# Side-chain recognition between a minibinder and a RelE/ParE family toxin

Target, a bacterial type II toxin-antitoxin system toxin of the RelE/ParE family: MARVVRRRPQARIDLAEYAIFIARENPDAAEKFLNAAQATFQTLLAMPGMGSLCHFSNPELQGIRRWAIKGFDKYLIFYQPIDDGIEVVRIIHASRDIEKIFEAQE

Starting minibinder, 68 residues: MSEEAYRLLLLIRRIFEEAGLPSEIIEVVMKEFEEAIEKKDLEDFSDSVIRRAFSVVRKFREEVKKNQ

Here is the predicted structure of the unmutated complex.
Amino acid sequence: MARVVRRRPQARIDLAEYAIFIARENPDAAEKFLNAAQATFQTLLAMPGMGSLCHFSNPELQGIRRWAIKGFDKYLIFYQPIDDGIEVVRIIHASRDIEKIFEAQE
Amino acid sequence: MSEEAYRLLLLIRRIFEEAGLPSEIIEVVMKEFEEAIEKKDLEDFSDSVIRRAFSVVRKFREEVKKNQ
């Protein structure tokens, strides 16, 4: 069975917005950011349990794990294992109030 | 057009506006992006679209440098 990295629509927008933010200062760094994100998705696909479990109070968020993008340690991938791979739920900068973002998830 | 595709196109337009591209050039380039996005599944394609937008900005900035 082929394994897949599935990304929620908001996670795809999250990545694009951070890449754009980085590109304002350095387009080459933005390219490296996108490459690093893709490589990190593949690492998580190979080892879905390596990210730290998140401890959200909302039971619908149980099982979400987090892992930093390689080389961009403040950019956190929030994901969960699924039957045929992983699902990336969000990508959030560590400076933000992460629990509040997941509570407002819309 | 999906909401995700629309949001992506708005982000790309903002990139070009902030980079200072003339509005007539933005409209031509945005039409090309709209067509590309409508023809493709956005899963893996969204990353390639963003990389292409960065390439457009990079080329424009090089042209501005030449005129200084």

The site ran from a target strand bearing Arg7 across a helical surface, where Ile13, Ala16, Ile20 and Leu34 lay among charged residues such as Arg12, Arg24 and Glu31. The binder met it with helix 1 (including positions 4 to 19) and helix 3 (including positions 42 to 66). All structures and binding effects described here were computed, not measured. Each candidate was made from, and compared with, the reference, meaning the best design up to that point.

1. Replacing binder Ala19 with Gln made the modelled interaction much stronger. Alanine had no steady contact, whereas the longer amide hydrogen-bonded to the backbone of target Arg24. Nearby, binder Ile15 gained packing on target Ala23 and Arg24, suggesting that the new bond helped seat helix 1. This candidate became the reference.

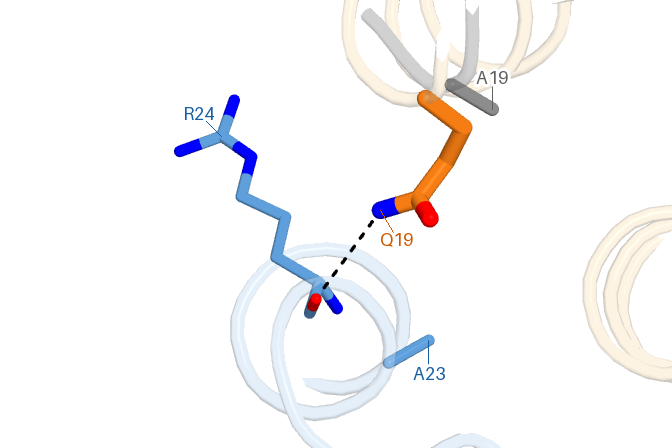
Ala19 to Gln near target Ala23 and Arg24, with the old side chain gray, the new one orange and target residues blue. In every panel, a dashed line is a polar contact in that particular model; the text goes by what most predictions agree on, which may be fewer bonds.

2. With Glu18 to Asn and Asp47 to Glu, the modelled interaction became much weaker, and no reliable pose emerged. The original acids had formed salt bridges with target Arg24 and Arg7, respectively. One replacement removed a charge and the other lengthened its reach; either could have been responsible.

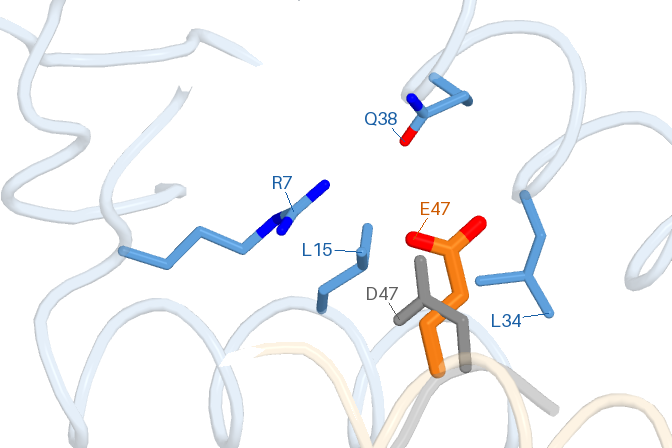
Asp47 to Glu near target Arg7, Leu15, Leu34 and Gln38.

3. Binder Arg7 to Glu, together with Lys66 to Arg, weakened the modelled interaction. Position 7 still lay against target Ile13 but lost its hydrogen bond to target Gln10. Position 66 made no lasting contact in either form, so the charge reversal in helix 1 was the likelier cause.

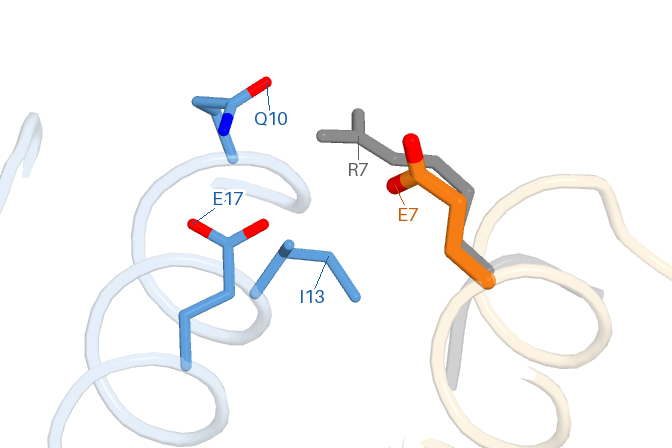
Binder Arg7 to Glu near target Gln10, Ile13 and Glu17.

4. Gln19 to Asn and Asp47 to Tyr gave a far weaker modelled interaction. The binder could not be placed with confidence. Asparagine may have been too short to reach the backbone of target Arg24, and tyrosine lacked the charge that had paired with target Arg7.

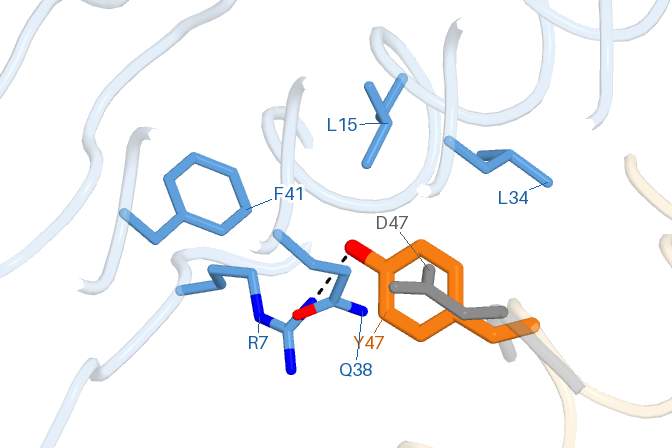
Asp47 to Tyr near target Arg7, Leu15, Leu34, Gln38 and Phe41.

5. After Leu8 to Phe and Ser46 to Asp, the modelled interaction was much weaker. The ring packed against target Arg12, Ile13 and Ala16, where leucine had only grazed the surface, and position 46 remained marginal. However, binder Ile15 and Gln19 both lost hold of target Arg24, perhaps because the added bulk shifted helix 1.

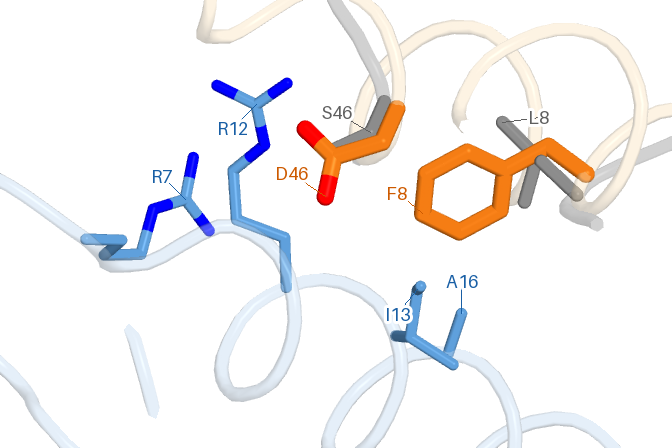
Leu8 to Phe and Ser46 to Asp near target Arg7, Arg12, Ile13 and Ala16.

6. The modelled interaction weakened with Ile15 to Glu and Arg61 to Asn. Glutamate formed a salt bridge with target Arg24 but gave up packing on it and on Ala23, and the binder's Gln19 hydrogen bond disappeared. Asparagine lost the arginine's contacts with target Pro27 and the Glu25 backbone. The new ion pair apparently did not repay these losses.

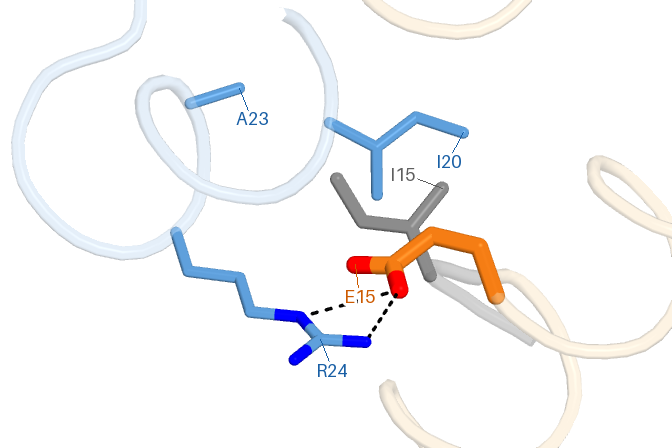
Ile15 to Glu near target Ile20, Ala23 and Arg24.

7. Glu18 to Tyr with Phe54 to Tyr left the modelled interaction far weaker and the pose uncertain. Binder Phe54 had rested among target Ala19, Ile20, Ala23, Ala30 and Leu34, a nonpolar patch probably ill suited to a hydroxyl. Position 18 also lost the charge it had offered target Arg24.

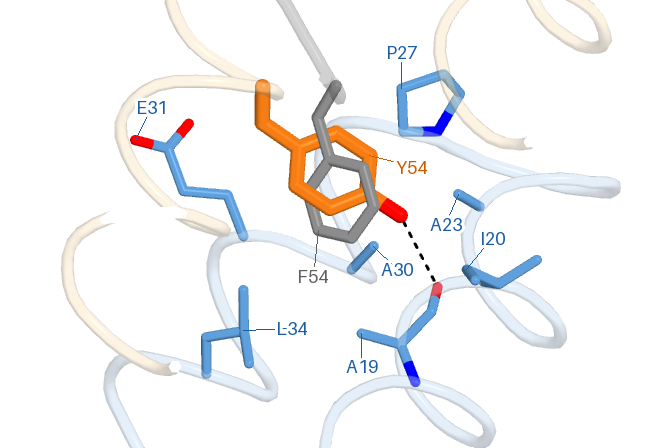
Phe54 to Tyr near target Ala19, Ile20, Ala23, Ala30 and Leu34.

8. Combining Glu43 to Arg with Arg61 to Ala greatly weakened the modelled interaction. No dependable complex was predicted. The backbone of binder Glu43 had bonded to target Arg7, so a positive charge there may have been repelled. Alanine, meanwhile, had little with which to reach target Glu25 or Pro27.

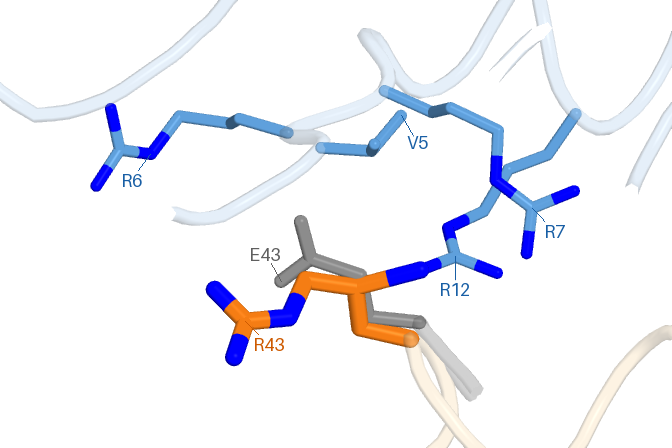
Glu43 to Arg near target Val5, Arg6, Arg7 and Arg12.

9. Glu43 to Asp and Arg58 to Tyr made the modelled interaction much weaker, again without a trustworthy pose. The first shortened an acid beside the target strand, and the second removed the salt-bridge partner of target Asp28. Their effects could not be separated.

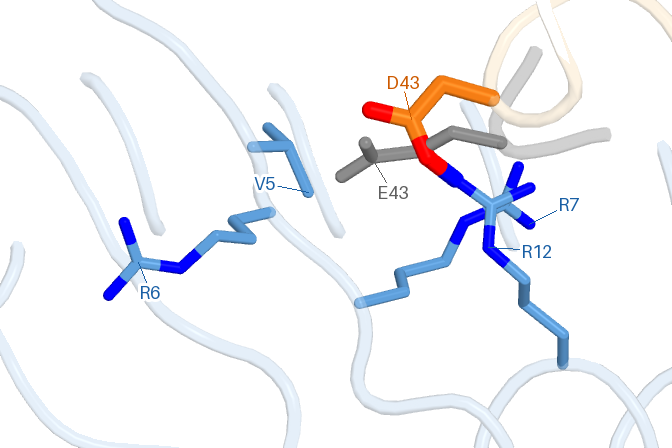
Glu43 to Asp near target Val5, Arg6, Arg7 and Arg12.

10. The single replacement Phe54 to Pro produced a far weaker modelled interaction. With the pose unresolved, the cause could only be inferred: proline removed the ring covering the target's nonpolar patch and, lacking a backbone NH, probably disturbed helix 3.

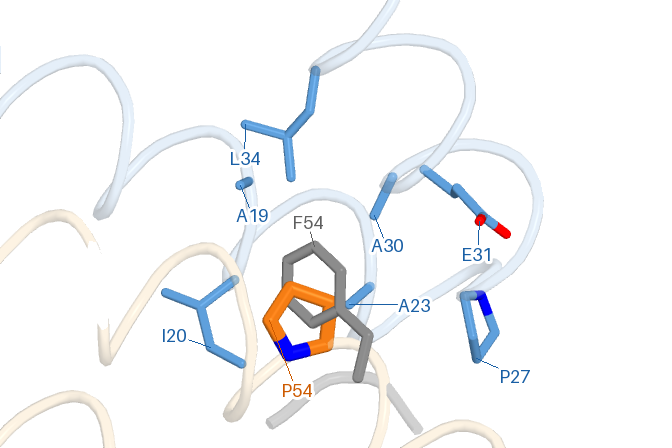
Phe54 to Pro near target Ala19, Ile20, Ala23, Ala30 and Leu34.

11. With Ile15 to Leu and Arg58 to Lys, the modelled interaction grew stronger. Leucine kept the packing on target Ile20 and Arg24, though not on Ala23. Lysine preserved the salt bridge to target Asp28 and also lay against Pro27. Both retained their chemical character, and either may have improved the fit. The pair was carried into the new reference.

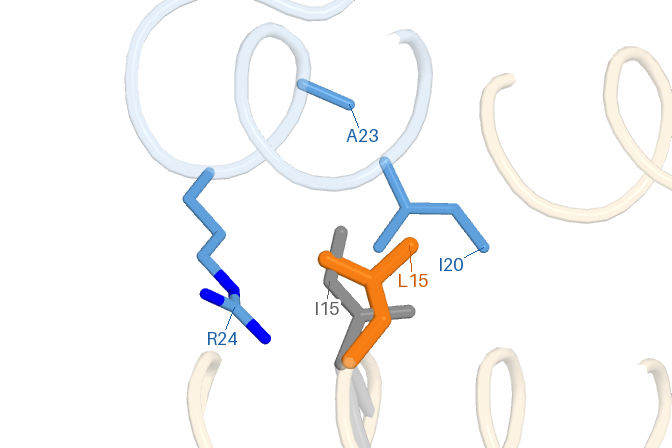
Binder Ile15 to Leu near target Ile20, Ala23 and Arg24.

12. Leu42 to Phe and Arg61 to Gln weakened the modelled interaction. Phenylalanine packed on target Arg12, which leucine had scarcely met, but binder Glu4 lost its salt bridge to that arginine. Glutamine stayed on target Pro27 without bonding to the backbone of Arg24 and Glu25. The added packing seemed a poor exchange for these polar contacts.

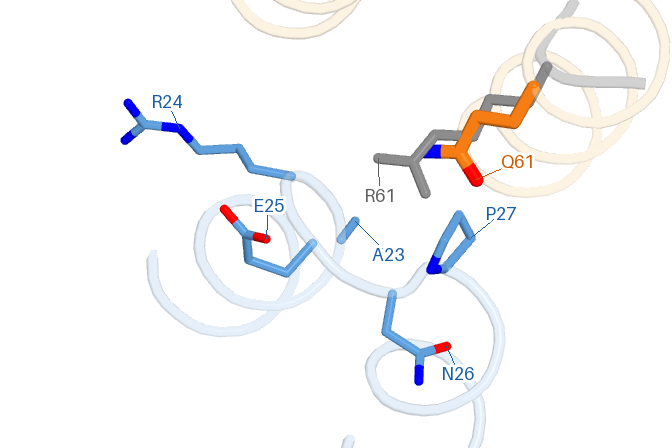
Arg61 to Gln near target Arg24, Glu25 and Pro27.

13. A weaker modelled interaction followed binder Leu15 to Asp and Leu42 to Gln. Like glutamate before it, aspartate traded packing on target Arg24 for a salt bridge, and the binder's Gln19 hydrogen bond vanished. Position 42 lost its faint contact with target Arg12. The repetition suggested that an acid suited position 15 poorly.

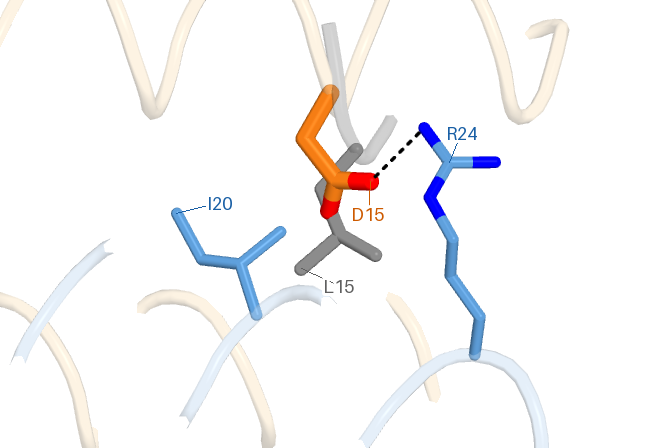
Binder Leu15 to Asp near target Ile20 and Arg24.

14. When Arg51 to Val accompanied Lys58 to Asn, the modelled interaction got weaker. Valine still touched target Glu31 but lost the salt bridge to it, the packing on Leu34 and the hydrogen bond to Asn35. Asparagine reduced the ion pair with target Asp28 to a hydrogen bond. Both replacements removed positive charge facing target acids, a plausible cost.

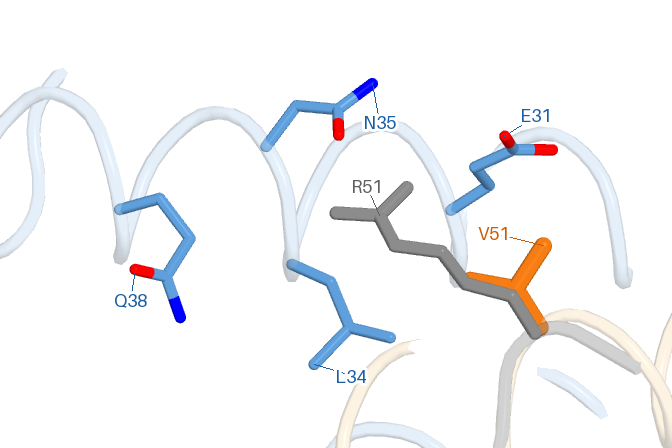
Arg51 to Val near target Glu31, Leu34 and Asn35.

15. Glu18 to Asp and Glu43 to Gln strengthened the modelled interaction. The shorter acid kept its salt bridge to target Arg24 and now packed against it too. Glu43 had by then only leaned on target Arg12, whereas glutamine hydrogen-bonded to it and to the backbone of target Val5 and Arg7. An amide can donate to backbone carbonyls, as a carboxylate cannot, which may have helped. Both replacements entered the reference.

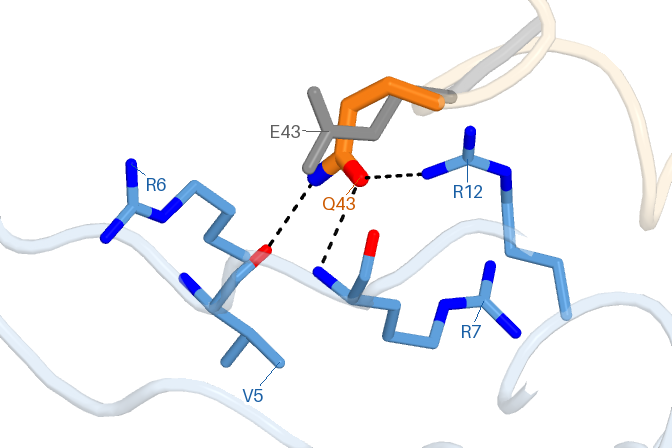
Glu43 to Gln near target Val5, Arg6, Arg7 and Arg12.

16. Binder Leu15 to Tyr, paired with Arg51 to Gln, yielded a weaker modelled interaction. Tyrosine covered the same target residues as leucine, but binder Gln19 lost its hydrogen bond, possibly through crowding. Glutamine at 51 retained contact with target Leu34 while losing Glu31 and Asn35.

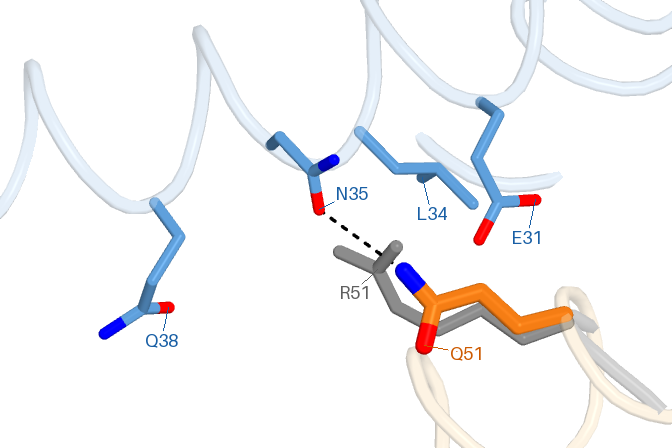
Arg51 to Gln near target Glu31, Leu34 and Asn35.

17. Ile50 to Leu left the modelled interaction essentially unchanged. Leucine kept the packing on target Ala16 and Leu34 and added Ile20, so this nonpolar surface seemed to accept either isomer. The reference kept isoleucine.

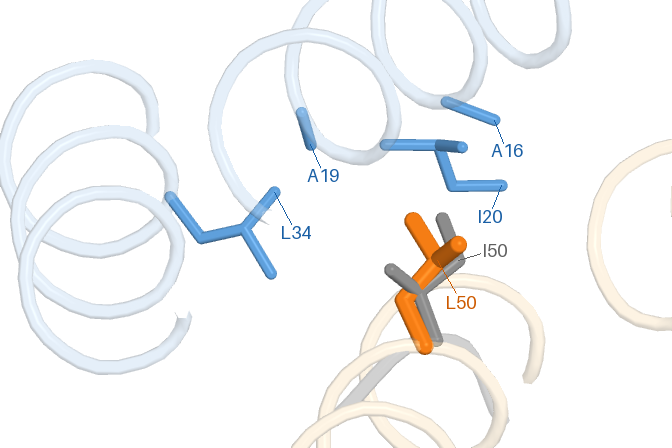
Ile50 to Leu near target Ala16, Ala19, Ile20 and Leu34.

18. The modelled interaction became weaker with Ser46 to Phe and Arg51 to Tyr. Phenylalanine gained packing on target Arg12, Ile13 and Ala16, but binder Gln43 lost its bond to the backbone of target Arg7. Tyrosine preserved the arginine's contacts except the salt bridge to target Glu31. Binder Lys58 took up that pairing, so the contacts only partly explained the decline.

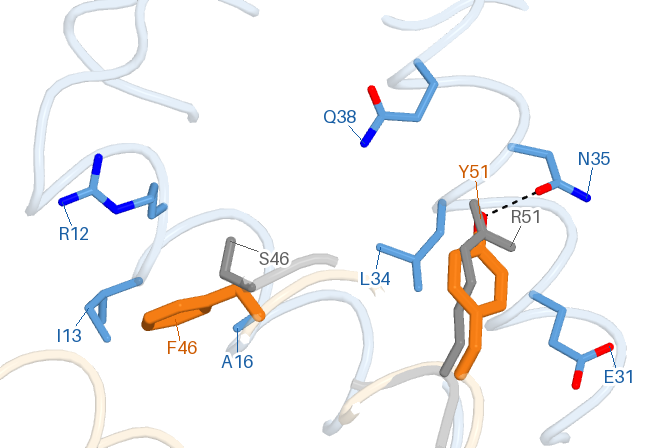
Ser46 to Phe and Arg51 to Tyr near target Arg12, Ile13, Ala16, Glu31, Leu34 and Asn35.

19. Gln43 to Lys and Asp47 to Phe weakened the modelled interaction. Lysine lost the glutamine's hydrogen bonds and merely brushed target Arg7. Phenylalanine packed on target Arg7, Leu15, Leu34 and Gln38 at the expense of the salt bridge. This arginine-rich edge appeared to reward polar pairing over bulk.

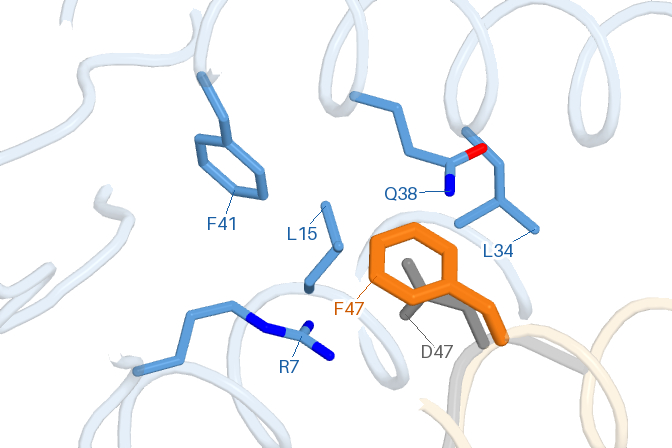
Asp47 to Phe near target Arg7, Leu15, Leu34 and Gln38.

Candidate 15 was the best overall, with a confidently predicted interface and a modelled interaction much stronger than at the start. It carried Ile15 to Leu, Glu18 to Asp, Ala19 to Gln, Glu43 to Gln and Arg58 to Lys.

Final sequence: MSEEAYRLLLLIRRLFEDQGLPSEIIEVVMKEFEEAIEKKDLQDFSDSVIRRAFSVVKKFREEVKKNQ

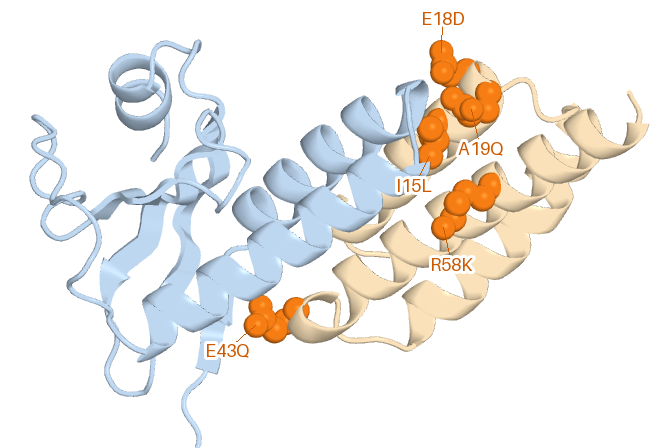
The whole final complex, with the target pale blue, the binder pale orange and side chains that differ from the start as orange spheres.

For this target, the predictions favored a nonpolar centre bordered by matched polar groups. The centre comprised binder Phe54 on the patch around target Ile20 and Ala30, with Ile or Leu at 50 and an aliphatic residue at 15. Around it, binder Glu4, Asp18 and Asp47 paired with target Arg12, Arg24 and Arg7, while binder Arg51 and Lys58 met target Glu31 and Asp28. Binder Arg7 bonded to target Gln10, and binder Gln19, Gln43 and Arg61 reached the target backbone. Among the retained replacements, only Gln19 showed its predicted benefit in isolation.

The predictions disfavored proline at binder position 54 and, on the less certain evidence of paired replacements, acids at 15, positive charge at 43, loss of charge at 18, 47, 51, 58 or 61, and aromatic bulk at 8, 42 or 46. Added contacts tended not to help when established hydrogen bonds or salt bridges were lost with them.